# An antibody Fv against a Thiotrichaceae peroxiredoxin

The starting design is an antibody Fv set against the helices and loops of a peroxiredoxin from Thiotrichaceae.

Target: MTTHTSKNDDNPPKKRRWLRWLLEALVILAIIFGVRTWQQRGMLEGEAPDFERTVLSGEVIHLDDYRGKPVLLHFWASWCPMCELEQSSITGIANDWKVITIAFQSGGTEEVQRYMERKGITEWVTVVDEDGSLANQYGIKGVPTSYVLDEEGMIRFREVGLTSGWGLRLRLWMADWLV

Starting Fv: VH: DVQLQESGPSLVKPSQTLSLTCSVTGDSINSGRWSWIRKFPGNRLEYMGYVISSGNTAYNPSLKSRISITRDTSKNQYYLDLNSVTTEDTATYYCANDDIGYWGQGTLVTVSA VL: DIVLTQSPATLSVTPGNSVSLSCRASQSVGLFLHWYQQKSHESPRLLIKYATTLESGIPSRFRGRGRGTRFRLSINSVETEDFGMYFCQQISEDTSTFGGGTKLEIK

This is the structural model for those sequences.
Amino acid sequence: MTTHTSKNDDNPPKKRRWLRWLLEALVILAIIFGVRTWQQRGMLEGEAPDFERTVLSGEVIHLDDYRGKPVLLHFWASWCPMCELEQSSITGIANDWKVITIAFQSGGTEEVQRYMERKGITEWVTVVDEDGSLANQYGIKGVPTSYVLDEEGMIRFREVGLTSGWGLRLRLWMADWLV
Amino acid sequence: DVQLQESGPSLVKPSQTLSLTCSVTGDSINSGRWSWIRKFPGNRLEYMGYVISSGNTAYNPSLKSRISITRDTSKNQYYLDLNSVTTEDTATYYCANDDIGYWGQGTLVTVSA
Amino acid sequence: DIVLTQSPATLSVTPGNSVSLSCRASQSVGLFLHWYQQKSHESPRLLIKYATTLESGIPSRFRGRGRGTRFRLSINSVETEDFGMYFCQQISEDTSTFGGGTKLEIK
């Protein structure tokens, strides 16, 4: 007596669907990482070049003096719409972390200060990079661009373009932990 | 307070070059993004292009072969040159600061034989 | 090029009523969209920047909403000074584009 085993899965097993979801997620993550790697090509790696610059407050700073805690280096410009969208996020991060912003090719000290007053970001620690020489030293191709430095001054993360405040905070936290 | 003022001829003959000047007061053009926009009869706006503090420019692809935007930071002015104009270039031309969304009052330029 | 389609082309309204204007982009522009008002014989005036942020000095009856490809400008309780042209502008590319405009006129 032959029995027809017609155990058709009218619904696929949840395990098989769950594995397909996992595979799809992994593919999406791989694409995301691939795109990020492409966007970051040509950016500076390793130890961040030191610089000595007078910030808008009149203080002279050395990047090497910021060792001991993670630092966010944020390159922006007064002509950059994406940079304006990030202003509130960067301001919030600066309350909890060391942040140095670099005003890329946005005029001299007076022009940058006037822009920052107009936008309500005068509390930022800001270096004026009128000719773009500091940005060039860091391999900057466009703005906004951020470098997350660890406590030893090593570049741990490089972000080109608009980046969420939570994403930057996570990177700073990771740089603090991954010593 | 920032003011932008367009100046130049109001009548240009076909095939000639349209040249306009934007005079800026109250802020320096050595910072920000400085643009030209035109409004055709029938209320259609067209973004023509901009110049930034480095002197770099970007142009609307439809105008790329005929347009030039330049600046003179010592006079705090920037300029539009549009070559080989036709009657279809008749419009009100505005200069604007993209950073603060402030526009000049506009100047009507008519292209007519 | 990113094409912005504004609708309706003309909107007639009695003062005191509320209206909503639409702007649709042919591809995503994220939050990079501005709204302008232009009255007769005046230059355009920035109302809303980055889709939702009210420009300083603009009455709170104006509100922007949307992200990506679909955007709306709402005006609560239209006043007589609100009549005129309204334009959306995308700023997500190096050179921007404008919508065709919506004329807000008295009914």
């Amino acid at each position: 007596m032959t029995t027809h085993t017609s155990k058709n899965d009218d619904n696929p097993p949840k395990k098989r669907r769950w594995l397909r979801w996992l595979l799809e997620a992994l593919v999406i993550l791989a694409i995301i990482f691939g795109v990020r790697t492409w966007q970051q090509r040509g950016m500076l790696e390793g130890e961040a070049p030191d610089f000595e610059r007078t910030v808008l407050s009149g203080e002279v700073i050395h990047l090497d003096d910021y060792r001991g805690k993670p630092v966010l280096l944020h390159f922006w410009a007064s002509w950059c719409p994406m940079c304006e969208l990030e202003q509130s996020s960067i301001t919030g991060i600066a309350n909890d972390w060391k942040v140095i912003t670099i005003a890329f090719q946005s005029g001299g000290t007076e022009e940058v200060q006037r822009y920052m007053e107009r936008k309500g970001i005068t509390e930022w620690v800001t270096v004026v990079d009128e000719d773009g020489s500091l940005a060039n030293q860091y391999g900057i191709k466009g703005v906004p661009t951020s470098y997350v430095l660890d406590e030893e001054g090593m570049i741990r993360f490089r972000e080109v373009g608009l980046t969420s405040g939570w994403g930057l905070r996570l990177r700073l936290w990771m740089a603090d932990w991954l010593v | 307070d920032v003011q932008l003022q367009e100046s130049g001829p109001s009548l240009v003959k076909p095939s000639q070059t349209l040249s306009l000047t934007c005079s800026v007061t109250g802020d320096s053009i050595n910072s920000g993004r400085w643009s030209w926009i035109r409004k055709f009869p029938g209320n259609r706006l067209e973004y023509m292009g901009y110049v930034i503090s480095s002197g770099n420019t970007a142009y609307n692809p439809s105008l790329k072969s005929r347009i030039s935007i330049t600046r003179d930071t010592s006079k705090n002015q920037y300029y539009l040159d549009l070559n080989s104009v036709t009657t279809e270039d008749t419009a009100t031309y505005y200069c604007a600061n993209d950073d603060i969304g402030y526009w000049g009052q506009g100047t009507l330029v008519t292209v007519s034989a | 090029d990113i094409v912005l389609t504004q609708s309706p082309a003309t909107l007639s309204v009695t003062p005191g009523n509320s209206v909503s204007l639409s702007c649709r982009a042919s591809q995503s522009v994220g939050l990079f969209l501005h709204w302008y008002q232009q009255k007769s014989h005046e230059s355009p005036r920035l109302l809303i920047k980055y889709a939702t942020t009210l420009e300083s000095g603009i009455p709170s009856r104006f509100r922007g909403r949307g992200r990506g490809t679909r955007f709306r400008l709402s005006i609560n309780s239209v006043e007589t000074e609100d009549f005129g042209m309204y334009f959306c502008q995308q700023i997500s590319e190096d050179t921007s584009t404008f919508g065709g405009g919506t004329k807000l006129e008295i009914k």

H: and L: mark the binder's heavy and light chains, and unprefixed residues belong to the target. Numbering runs sequentially along each chain. Nothing here was measured: structures and binding effects alike come from a prediction model.

CDR-H1 hydrogen-bonds to S78, S106, G107 and E111, while H:D27 forms salt bridges with R114 and R118. CDR-H2 meets W79 and Q105, and CDR-H3 lies against Y115, R118 and K119. The light chain covers P81, M82, E84, L85 and L162. Each round modifies the baseline, the best design so far.

## Round 1: H:S31N and L:I91V

H:S31 hydrogen-bonds to S78 and the S106 backbone and rests against E111, while L:I91 grazes P81. Model output for the pair: severely impaired binding. No reliable pose emerges. Asparagine may be too large for serine's niche, though the valine could also be responsible.

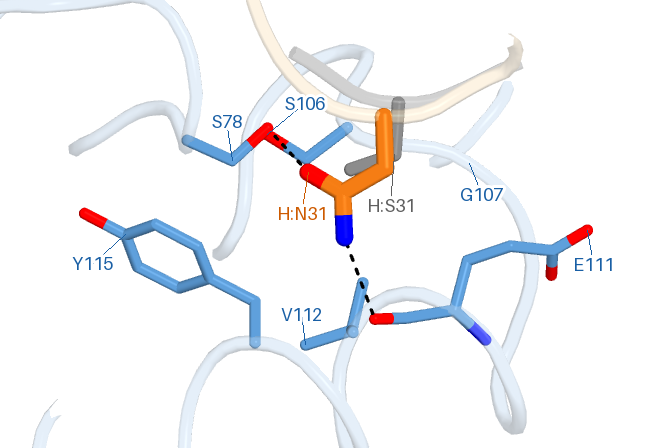
H:S31N near S78, S106 and E111, with the old side chain gray, the new one orange and target residues blue. Only one of the repeated predictions is pictured each time, with dashes for its possible hydrogen bonds; some don't hold up in repeat predictions, and the text doesn't count them.

## Round 2: L:Y50L and L:I91L

L:Y50 lies across P81, E84 and L85, hydrogen-bonding to E84 and the P81 backbone. L:I91 skims P81. With these replacements in place, predicted binding falls steeply, and the placement becomes uncertain. Leucine lacks tyrosine's ring and hydroxyl, a plausible cause, but both rounds so far also disturb L:I91.

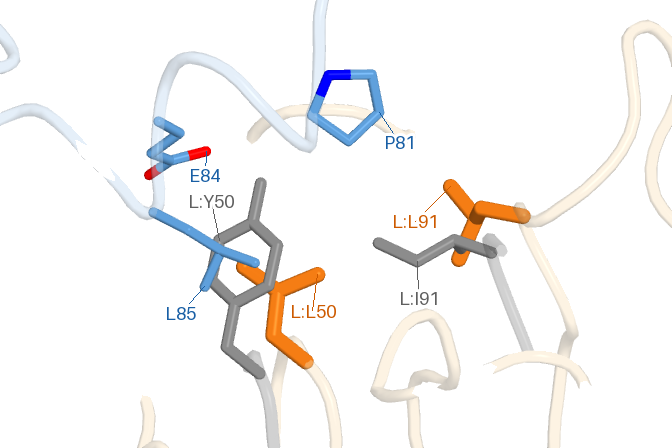
L:Y50L and L:I91L beside P81, E84 and L85.

## Round 3: H:S53G and H:I100W

H:S53 hydrogen-bonds to the Q105 backbone, and H:I100 leans on R118. The double change helps predicted binding and becomes the baseline.

H:G53 has no lasting contact, but H:W100 reaches S78, Y115 and R118. Nearby, H:D99 loses its Y115 contact and R118 salt bridge, and leaves the like-charged E84. Tryptophan's broad ring suits aromatic and arginine neighbors and may supply the gain, although neither replacement is tested alone.

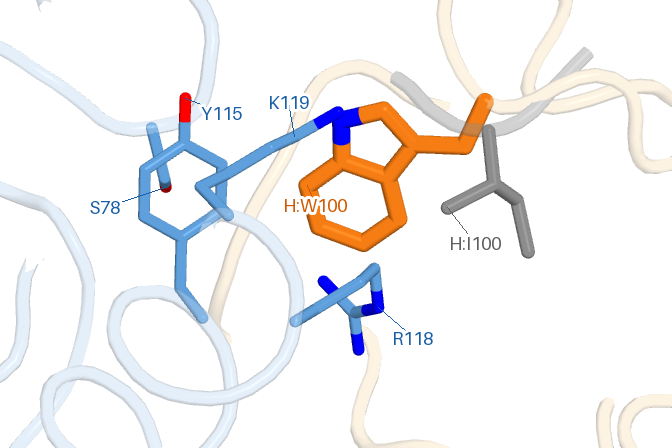
H:I100W among S78, Y115, R118 and K119.

## Round 4: H:G26L and H:S54E

The H:G26 backbone hydrogen-bonds to R114, and H:S54 brushes Q105. The model returns greatly impaired binding, with no dependable pose. Leucine may forbid a loop shape that glycine allows, or glutamate may be unwelcome near Q105.

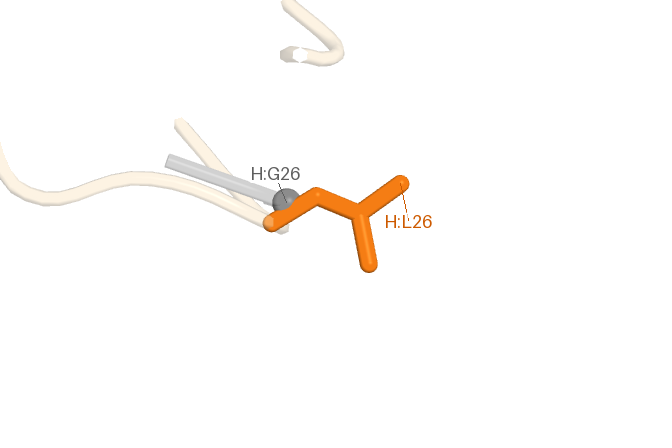
H:G26L laid onto the baseline pose, with no target residue close enough to draw.

## Round 5: L:G30I and L:F32L

L:G30 makes no consistent contact, while L:F32 sits against M82, L85 and L162. With both replaced, predicted binding rises, and the pair is carried forward.

L:I30 takes over L162, and L:L32 fits against P81, M82 and L85. Sharing this nonpolar patch between aliphatic side chains probably covers it better than a lone ring does.

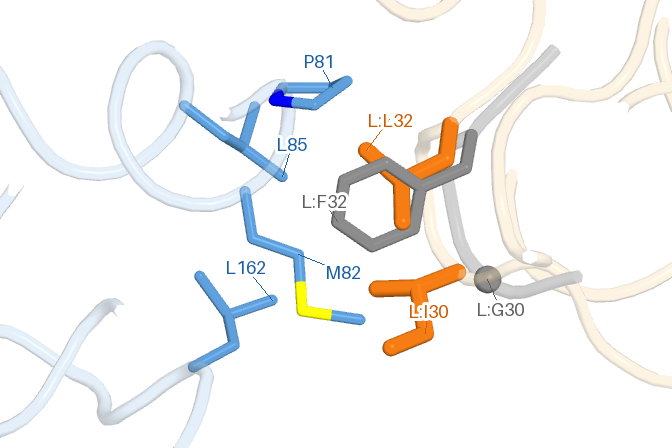
L:G30I and L:F32L against P81, M82, L85 and L162.

## Round 6: H:G32N

H:G32 hydrogen-bonds to S78 through its backbone. The change badly hurts predicted binding and leaves the pose unresolved. This lone replacement suggests that the close backbone approach leaves no room for asparagine, or needs a conformation favored by glycine.

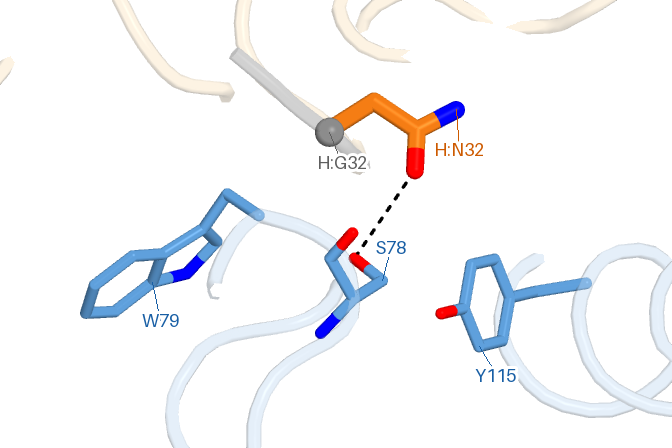
H:G32N beside S78, W79 and Y115.

## Round 7: H:N30H and H:D99I

In the current baseline, H:N30 contacts E111 and hydrogen-bonds to E130, while H:D99 only skirts P81. Model output for the pair: essentially unaltered binding. The baseline stands.

H:H30 keeps the E111 contact and bonds backbone to backbone with G107, but loses E130. H:I99 settles on P81 as H:R33 leaves it, and H:W100 gains a hydrogen bond to the S78 backbone. Gains and losses may simply cancel.

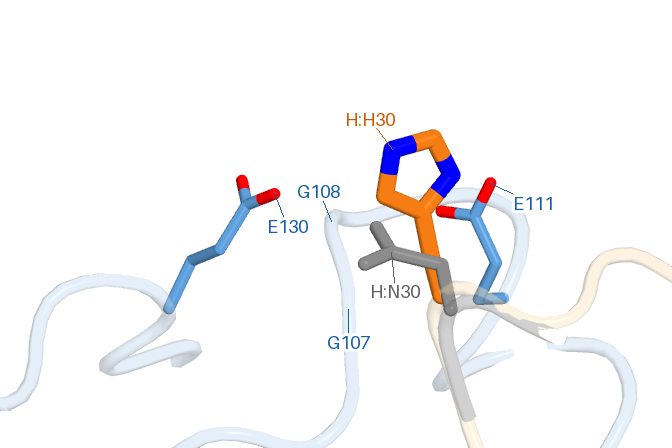
H:N30H near G107, E111 and E130.

## Round 8: H:N56D and H:W100D

H:N56 lightly touches Q105, and H:W100 spans S78, Y115 and R118. With aspartate at both positions, predicted binding falls.

H:D56 remains marginal, while H:D100 forms salt bridges with R118 and K119. Exposed charge pairs compete with water and probably cannot repay the lost aromatic packing, though the added charge at H:56 may contribute.

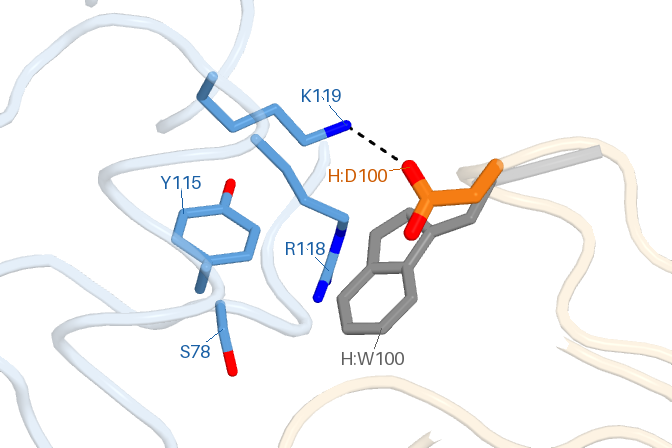
H:W100D with S78, Y115, R118 and K119.

## Round 9: H:I52Y and H:Y102F

H:I52 rests on W79, and H:Y102 just reaches R118. The change sharply hurts predicted binding, and the model finds no settled arrangement. Tyrosine may crowd W79, but the hydroxyl removed at H:102 cannot be excluded as a cause.

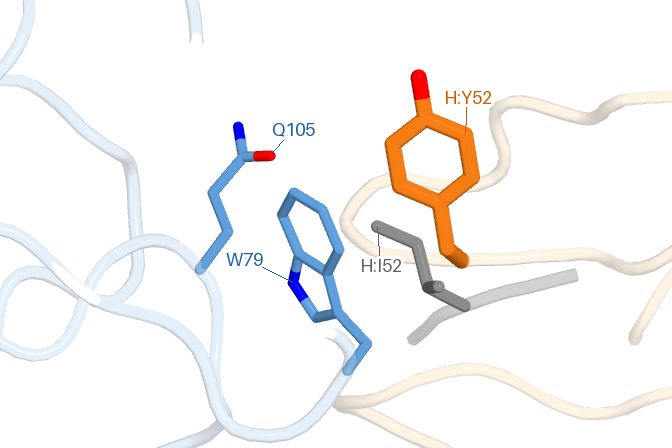
H:I52Y laid onto the baseline pose, near W79 and Q105.

## Round 10: H:S28L

H:S28 sits against E111 and hydrogen-bonds to it. The model reports strongly impaired binding. Leucine still touches E111, but the hydrogen bond is gone. Placing hydrocarbon against a carboxylate while removing its polar partner is the likely cost.

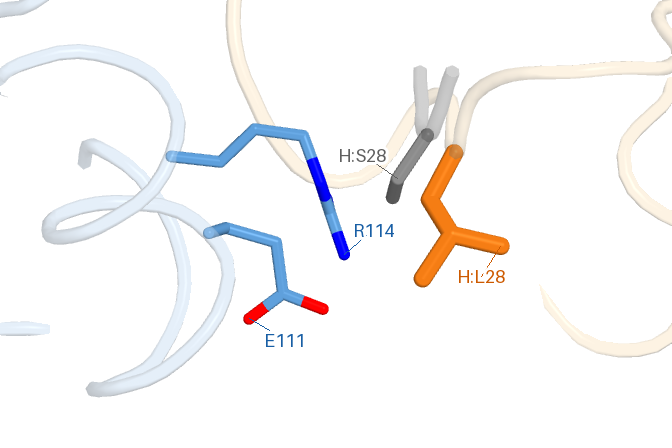
H:S28L beside E111 and R114.

## Round 11: H:S31G and L:I30F

H:S31 still bonds to S78 and the S106 backbone and touches E111, while L:I30 covers L162. With this pair in place, predicted binding stays roughly level, and neither replacement is kept.

H:G31 only grazes its neighbors, while L:F30 reaches L85 as well as L162. The extra packing may offset the lost hydrogen bonds, or those bonds may matter little. Together with round 1, this hints that smallness is the main need at H:31.

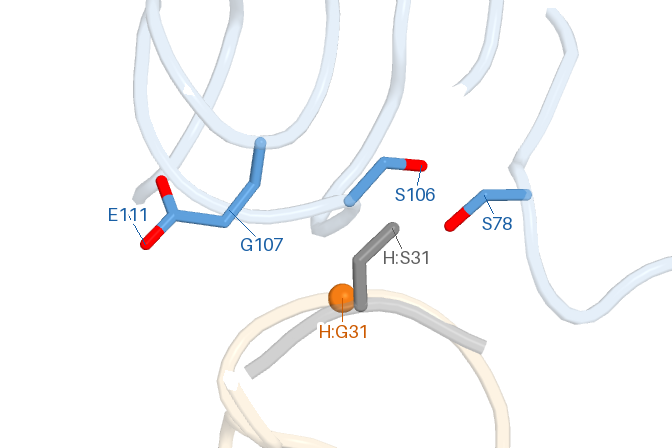
H:S31G near S78, S106, G107 and E111.

## Round 12: H:R33N and L:L32D

H:R33 lies along W79 and P81, and L:L32 meets P81, M82 and L85. The change hurts predicted binding severely, and no convincing pose remains. Aspartate would bury a charge in a nonpolar patch, and asparagine lacks arginine's reach, so either could explain the loss.

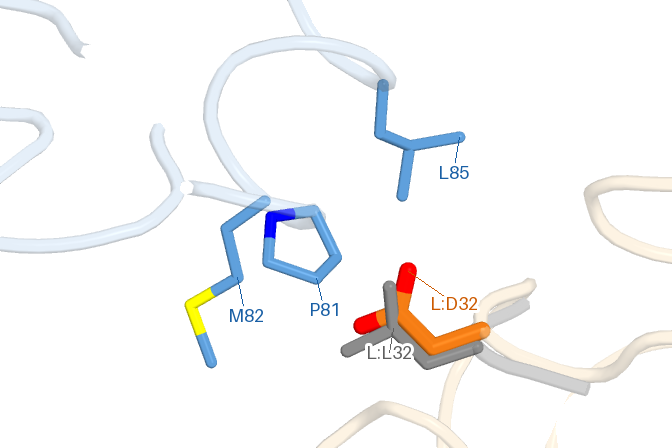
L:L32D laid onto the baseline pose, beside P81, M82 and L85.

## Round 13: H:S28L and H:D99E

H:S28 hydrogen-bonds to E111, and H:D99 has only slight contact with P81. Model output for the pair: heavily impaired binding.

H:L28 again touches E111 without bonding to it. H:E99 contacts P81 but approaches the like-charged E84, while H:R33 gains a hydrogen bond to the W79 backbone. Round 10 suggests that the leucine suffices to explain the drop, leaving glutamate's own effect unclear.

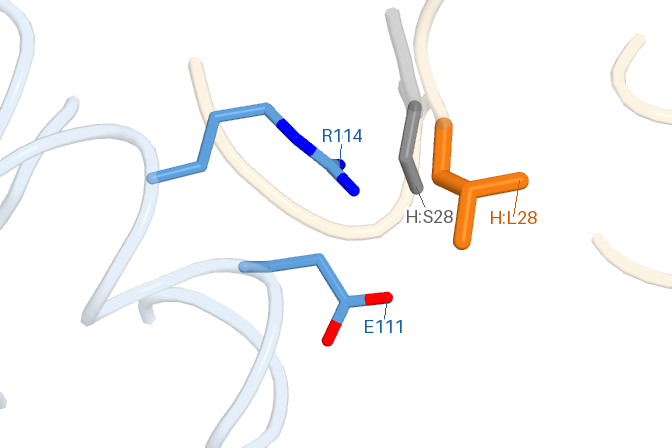
H:S28L next to E111 and R114.

## Round 14: H:S54P

H:S54 sits at the fringe of Q105. With proline in place, predicted binding rises, giving a new baseline.

H:P54 packs against Q105 and may also stiffen CDR-H2 in a useful shape. The gain comes even though H:D99 moves back near E84.

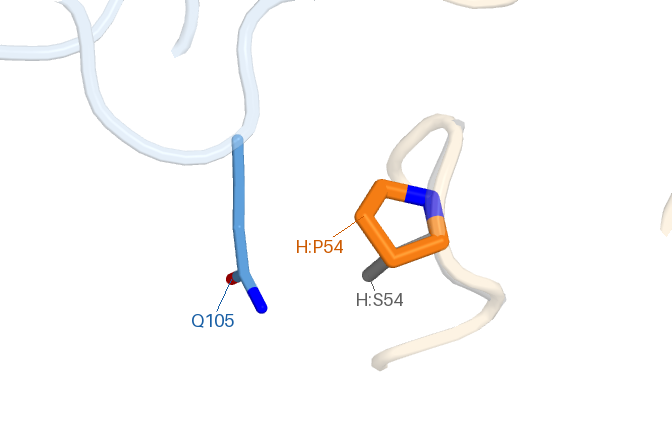
H:S54P beside Q105.

## The resulting design

The best design carries H:S53G, H:S54P, H:I100W, L:G30I and L:F32L. Its predicted binding is far better than at the start, and its interface is modelled with confidence.

Final Fv: VH: DVQLQESGPSLVKPSQTLSLTCSVTGDSINSGRWSWIRKFPGNRLEYMGYVIGPGNTAYNPSLKSRISITRDTSKNQYYLDLNSVTTEDTATYYCANDDWGYWGQGTLVTVSA VL: DIVLTQSPATLSVTPGNSVSLSCRASQSVILLLHWYQQKSHESPRLLIKYATTLESGIPSRFRGRGRGTRFRLSINSVETEDFGMYFCQQISEDTSTFGGGTKLEIK

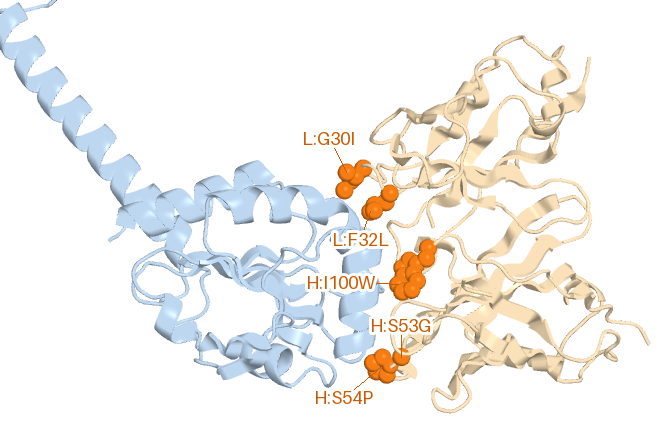
The final complex, with the target pale blue, the binder pale orange and side chains that differ from the start as orange spheres.

## What this target asks of a binder

The predictions favor nonpolar side chains at L:30 and L:32 over P81, M82, L85 and L162, a broad aromatic at H:100 against Y115 and R118, and proline at H:54 beside Q105. Of these, only the proline is tested alone.

Along CDR-H1 they favor small residues: serine at H:28 to bond with E111, serine or glycine at H:31, and glycine at H:32 against S78. The modelled interface also retains the salt bridges from H:D27 to R114 and R118 and from L:K49 to E84, neither position having been varied.

The clearest things to avoid are leucine at H:28 and asparagine at H:32. Paired replacements also caution against charge on the nonpolar patch, trading the H:100 ring for salt bridges, and disturbing H:G26, H:R33, H:I52, L:Y50 or L:I91.